# Replacements in a minibinder against a UspA-like protein

Target, a universal stress protein UspA-like protein from Salinarchaeum: MSYLVPFDDSPLSRTALRRAGEFGRVMDERVVALVVVPPSTDYAREKGWIDPGEPYDADRIERGLRAAAREIAPDAEVRVETTEETDYRASMTTDVVRRIRQVAGDLEASVLFIGTANAGSVVTPVASVGSPVSDDPQYDVHLVRHADEDLAD

Starting minibinder, 64 residues: MKKYVEVEVNGKKYRIDLDNKKVSVDEDDVRILVSPNKDDGKRSIVAIMKDGKIVKKTVEIKEE

Folding the sequences together gives this model.
């Protein structure tokens, strides 16, 4: 089993990764930081991964995010994934959430450590009112509602 | 029907709701991880206190 941490270098994601590292050491559990990098310059700029006017460079973004994750949780494995483009105008956030759920299943993650911005989408699917019980995630969620002060910048 | 767990850590009781996967306590003085347990109807609890003290328990899932 493993702990999975969606990571985008936001203060909440940095704090979630720190928590996973703390609990992972106590429980002797593998910690995986999951970085999803869609092929989108606009998305990368919105996340602050690249400066305004900077061209999209997936390798540079990946290296930066791996370094940021290792600074916070040196023992964590960092996994980088992308998304596939769709023919529809689905939000990039929806595609990212789908990839996170897929990886959580593939790893048989026991706990996801999530900042509150992503909690509803990853934990409770929008269309879940009529969903079968069998569609429930097989993992628990540790929510981080407030960033640690030293990680806020 | 709401599912939850209750746990007492260091003299203080915590209720952690399970229905919408809000399954954690993350506060200045205590952090509580809730994880699956082998036994259906139970959860594993780990708490880390500010002073580094660690508490591990298994708790029953309750419904209301």

The site on the target comprised helix residues R19, E22, F23, V26, M27 and V123, strand residues Y3, V111, F113 and D140 through L143, and nearby loops that included S110, Y139 and R145. It offered a hydrophobic surface around F23, bordered by charged side chains. Every structure and binding outcome here was computed, and nothing was measured.

1. With K22P and R43N together, the binder was predicted to bind far worse than the starting design. Binder loop residue K22 had rested on target L143, near the like charge of R145, and R43, on binder strand 4, had formed a salt bridge with target D140. The variant had no reliable pose. Proline restricts the backbone and asparagine removes a charge, but their effects could not be separated here.

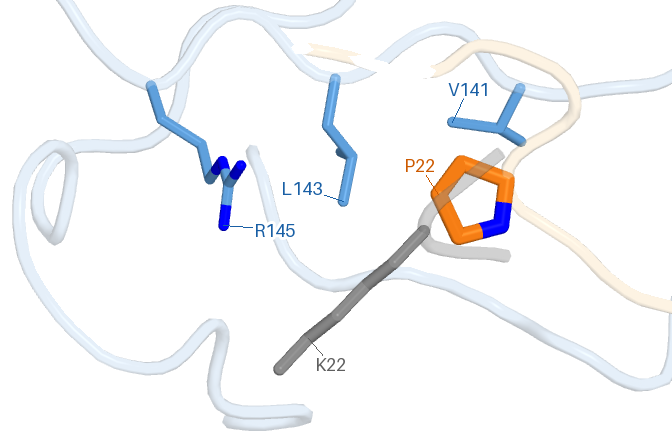
K22P near target V141, L143 and R145, with the old side chain in gray, the new one in orange and target residues in blue. Throughout, dashed lines are the polar contacts of just the one model drawn; the description keeps to bonds found in a majority of the models.

2. Relative to the running best, K21R left predicted binding about unchanged. The binder's loop lysine had lain against target V123, P137 and V141, paired with D140 and hydrogen-bonded to the Y139 backbone. Arginine kept that hydrogen bond and made a backbone-to-backbone one with V141, which may have offset the lost packing and salt bridge. It was not carried forward.

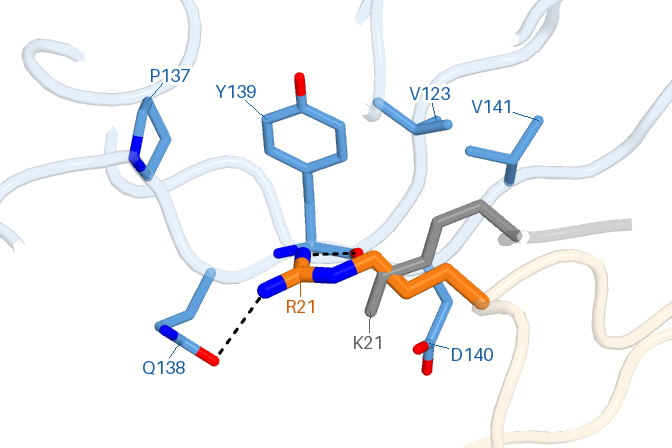
K21R beside target V123 and P137 through V141.

3. R43Y made the binder far less sticky toward the target in the prediction. Tyrosine could not reproduce the strand 4 arginine's salt bridge with target D140, and no dependable pose emerged. This single replacement suggested that R43N could have been enough to explain variant 1.

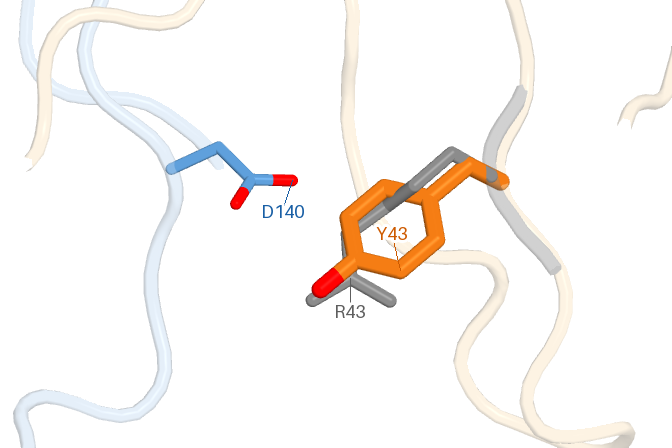
R43Y and target D140, with the variant laid onto the earlier design's pose.

4. R43K was classed as strongly reducing predicted affinity. Lysine kept a positive charge to offer target D140, yet the binder again could not be placed with confidence. Charge alone was apparently insufficient, and the position probably needed arginine's reach or its flat guanidinium group, which can donate several hydrogen bonds.

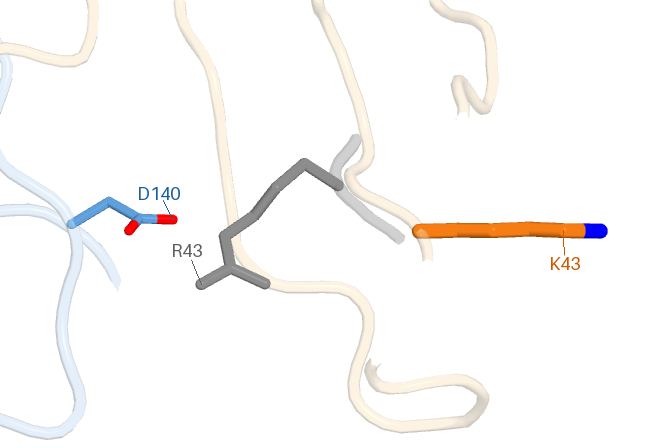
R43K and target D140, with the variant superposed on the earlier design's pose.

5. The variant carrying V23P and D40E was predicted to bind better. Binder V23, in a loop, had touched target D140 and V141, whereas proline touched only D140, and binder K22 lost its packing against target L143. Loop position 40 had no consistent target contact as either acid. The contacts did not explain the gain. Proline may have stiffened the loop, but neither replacement was tested alone. Both entered the running best.

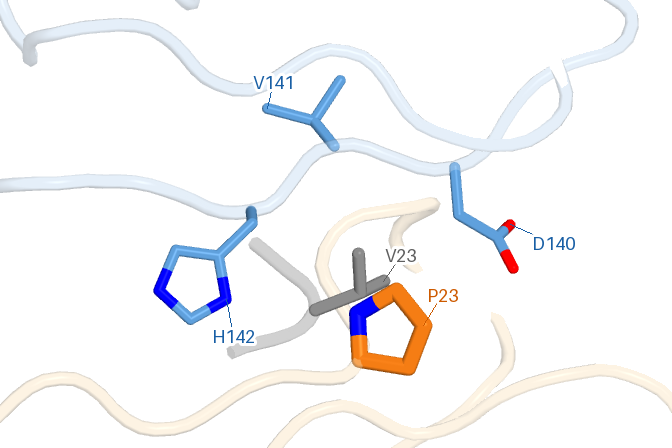
V23P beside target D140, V141 and H142.

6. For S35N, computed binding deteriorated sharply against the running best. The serine, on binder strand 3, had made no lasting target contact, while asparagine reached target M27 and the pose shifted. Binder P36, I45 and A47 gained contacts with target V111, M27 and F23, respectively, but binder D26 lost its salt bridge to R19 and hydrogen bond to H142. A larger polar group beside the hydrophobic surface may have pushed the binder into a poorer fit.

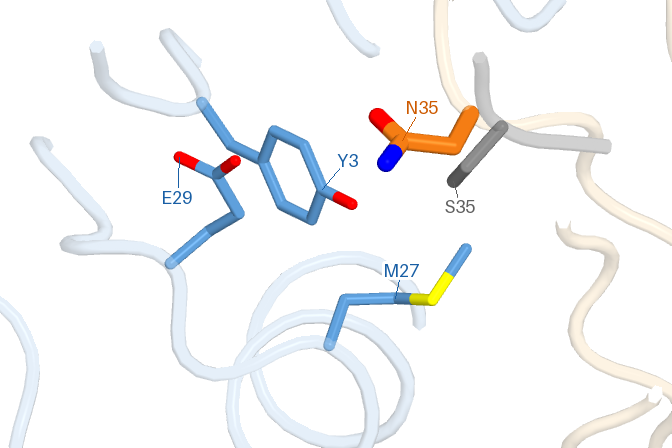
S35N with target Y3, M27 and E29.

7. R31A rendered the modelled binder less sticky. The strand 3 arginine had lain against target R19 and F23 and formed a salt bridge with E22. Alanine retained the packing but lost the bridge. The pose moved, bringing binder I45 and A47 onto target M27 and drawing binder L33 away from V111. Pairing with E22 was evidently worth more than relief from the like charge of R19.

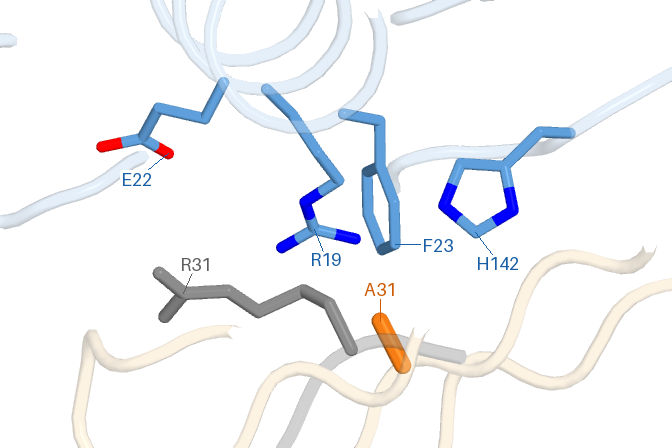
R31A with target R19, E22, F23 and H142.

8. L33F fell among the replacements that greatly lowered predicted affinity. Binder L33, on strand 3, sat against target Y3, F23, V111, F113 and H142, and phenylalanine touched the same residues. Elsewhere, binder R31 came off target F23, D26 came off R19 and H142, and P36 reached V111. The rigid ring was probably too bulky for a hollow that suited leucine, disturbing the fit around it.

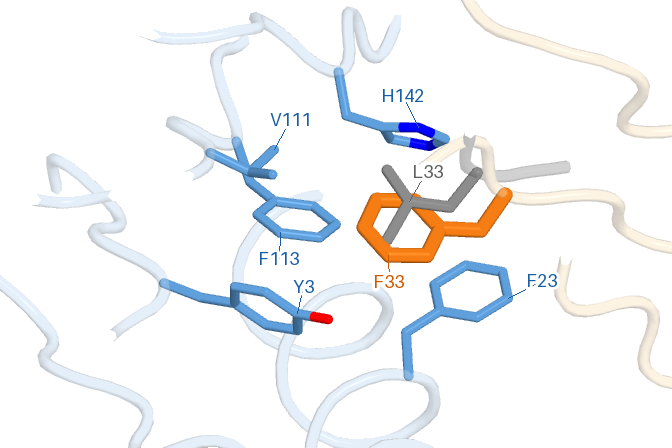
L33F among target Y3, F23, V111, F113 and H142.

9. Combining R31A with V46F gave a variant expected to bind far worse. Alanine gave up the bridge to target E22, and phenylalanine replaced a strand 4 valine that had rested on target F23 and M27. No credible pose was found. R31A alone had cost less on the same running best, so crowding by the ring at position 46 likely added to the damage.

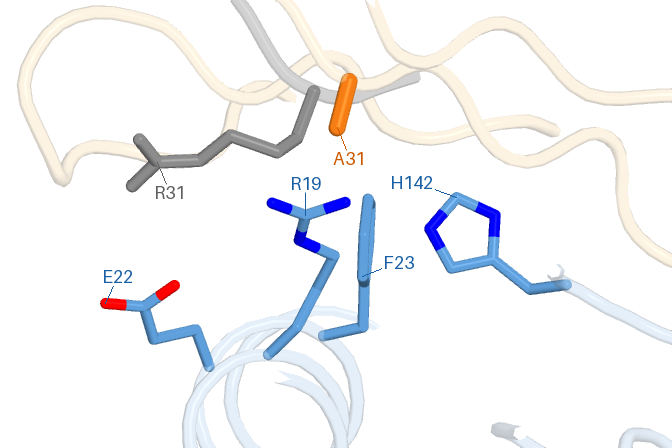
R31A, shown with target R19, E22, F23 and H142.

10. With I32Y, predicted binding declined relative to the running best. This strand 3 position only grazed target F23 and H142 with either side chain, but the pose shifted. Binder S24 made backbone hydrogen bonds with target V141 and L143, and binder V25 met R145. Meanwhile, S24 and D26 lost their contacts with target H142, and R43 lost its bridge to D140. Tyrosine may have acted indirectly, by altering the binder's own packing.

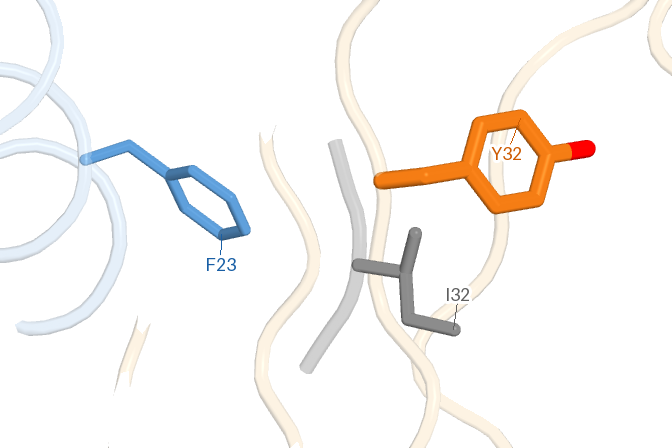
I32Y near target F23.

11. K50P made the binder stickier in the model. Neither residue at this binder loop position kept up any contact with the target. Elsewhere, binder P36 gained packing against target D140, while binder D26 let go of R19 and H142, so losing those D26 contacts was not necessarily harmful. The contacts gave no clear explanation, though proline may have steadied the loop. K50P joined the running best.

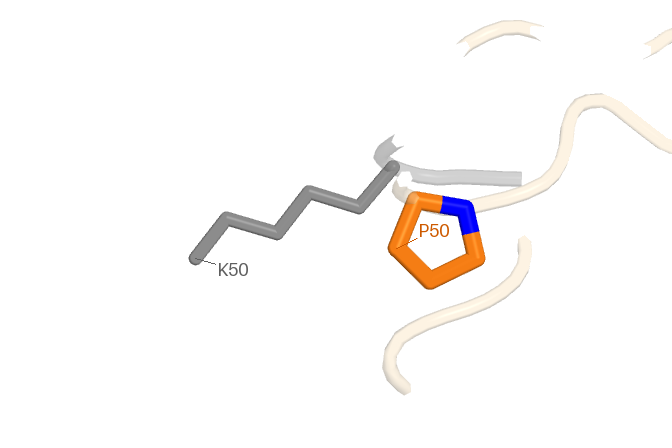
K50P, with the old binder laid onto the new pose and no target residue near enough to draw.

12. The L33F and S35Y pair was classed as severely weakening predicted affinity. Both lay on binder strand 3, where leucine had filled the hollow by target F23 and F113 and serine had just brushed V111 and D140. With two aromatic rings there, no trustworthy pose remained. Crowding was a plausible cause, but L33F had already been very costly alone, leaving the share of S35Y unknown.

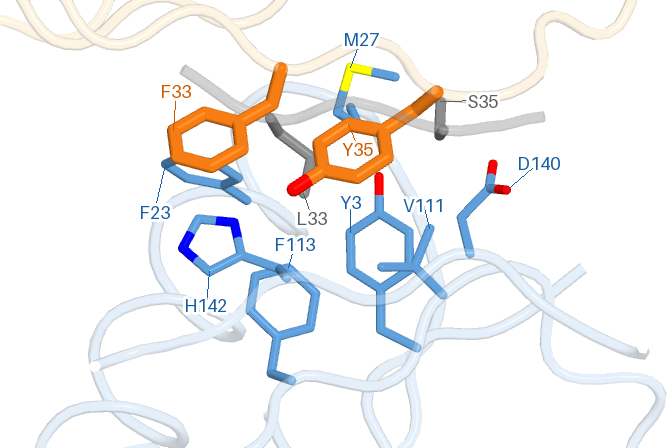
L33F and S35Y with target Y3, F23, M27, V111, F113, D140 and H142.

13. A variant with P23E and V46L was predicted to bind worse. In the binder loop, proline had by then been resting on target L143, and glutamate formed a salt bridge with R145 instead. On strand 4, leucine kept valine's contacts with target F23 and M27 and added V26. These new contacts may have been outweighed by a looser loop or by excess bulk at position 46, but neither replacement was isolated.

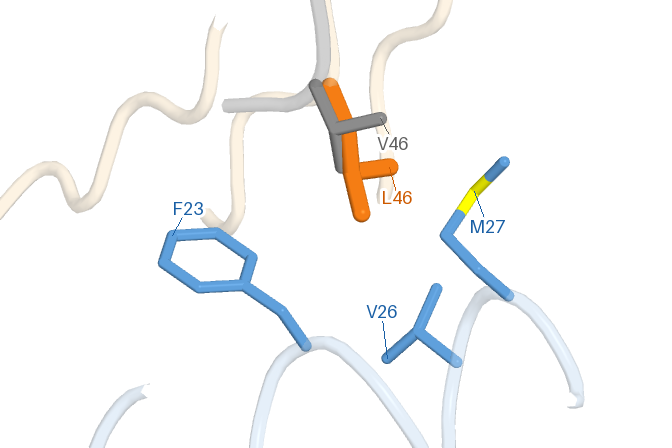
V46L against target F23, V26 and M27.

14. For S24D, computed binding improved over the running best. The binder's loop serine had been making only marginal contact with target L143 and R145, whereas aspartate settled against H142. Its negative charge may also have suited the neighborhood of R145, although no salt bridge appeared. S24D was carried forward.

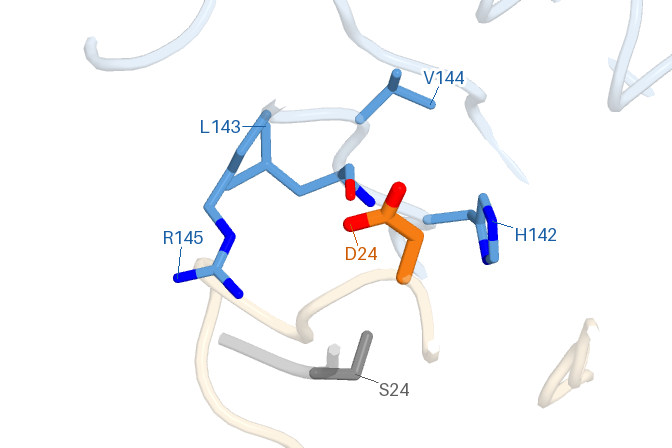
S24D near target H142, L143, V144 and R145, with the old binder laid onto the new pose.

15. R31A together with S35N left the modelled binder much less sticky. On strand 3, alanine kept contact with target F23 but lost R19 and the bridge to E22. Asparagine packed against target Y3 and hydrogen-bonded to it, and the binder's I32 backbone bonded to H142. However, binder P36 left target D140 and K56 left M27. As in variant 6, enlarging position 35 appeared to buy local contacts at the expense of the wider fit.

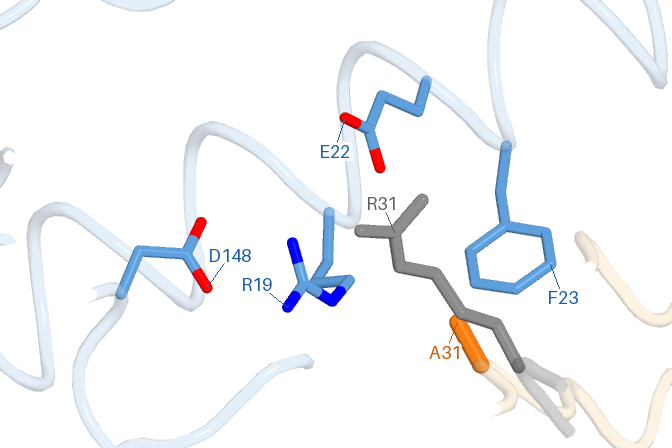
R31A with target R19, E22, F23 and D148.

16. K21R, on the updated running best, was classed as neutral for predicted affinity. The binder's loop lysine now only skimmed target L143, and arginine packed against it more fully. Together with variant 2, this suggested that either long, basic side chain would serve. Lysine was retained.

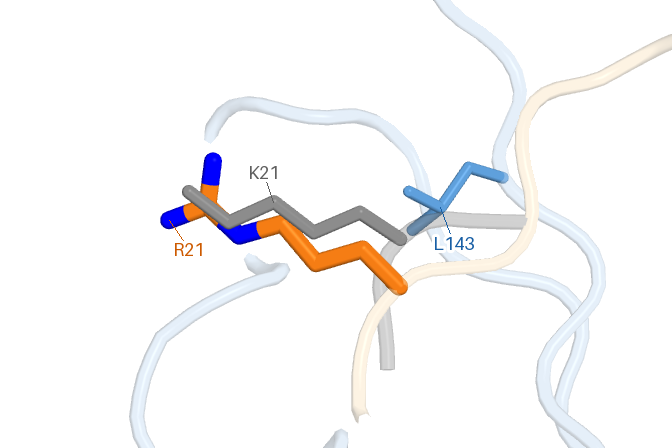
K21R beside target L143.

17. The K22I variant was expected to bind about as well as the running best. The binder's loop lysine had made slight contact with target V141 and L143. Isoleucine packed against target D140 and formed backbone-to-backbone hydrogen bonds with V141 and L143, while binder K21 also gained L143. The contacts did not explain why this closer pairing with the target strand brought no gain, and it was not kept.

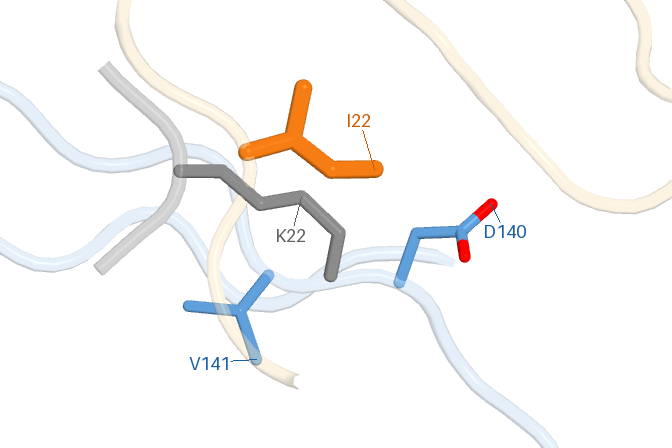
K22I beside target D140 and V141.

18. For R31A on its own, predicted binding deteriorated relative to the running best. Alanine on strand 3 still touched target F23 but lost the packing on R19 and the salt bridge with E22, supporting the reading of variant 7. The loss was smaller than in variant 15, which implicated S35N in the extra cost there.

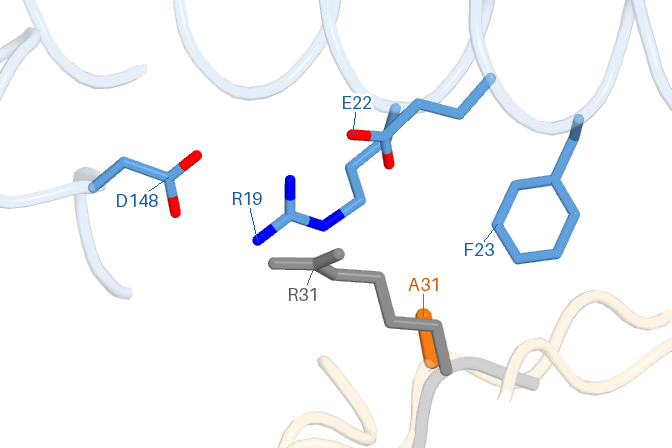
R31A, drawn with target R19, E22, F23 and D148.

The best design overall came from variant 14 and carried V23P, S24D, D40E and K50P. It had a confidently modelled interface and was predicted to bind far better than the starting design.

Final sequence: MKKYVEVEVNGKKYRIDLDNKKPDVDEDDVRILVSPNKDEGKRSIVAIMPDGKIVKKTVEIKEE

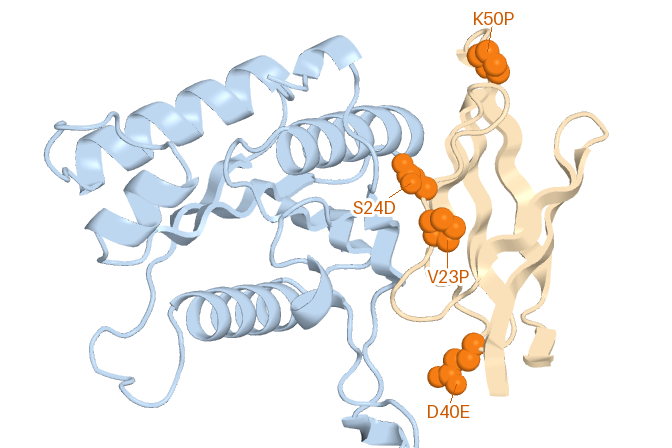
The whole final complex, with the target in pale blue, the binder in pale orange and side chains that differ from the start as orange spheres.

The predictions favored moderately sized aliphatic side chains on the target's hydrophobic surface. Binder L33 fitted among target Y3, F23, V111, F113 and H142, and V46 covered F23 and M27. Binder I48, I54 and K56 extended the interface over target F23, V26 and M27, respectively, while N20 met V123 and P36 met S110 and D140, though none of these binder positions was varied. At the charged borders, the models favored two binder arginines: R31 to pair with target E22, and R43 to pair with D140, where even lysine did not substitute.

Predicted gains came from the binder's loops, through aspartate at 24 against target H142, proline at 50, and proline at 23 together with glutamate at 40. Positions 21 and 22 tolerated arginine and isoleucine, respectively. The predictions argued against losing R31 or R43, placing aromatic rings at 32 or 33, and enlarging S35. They also disfavored enlarging V46, although that was tried only in combination. Added contacts were a poor guide on this target, and preserving the fit around F23 and both salt bridges appeared to matter more.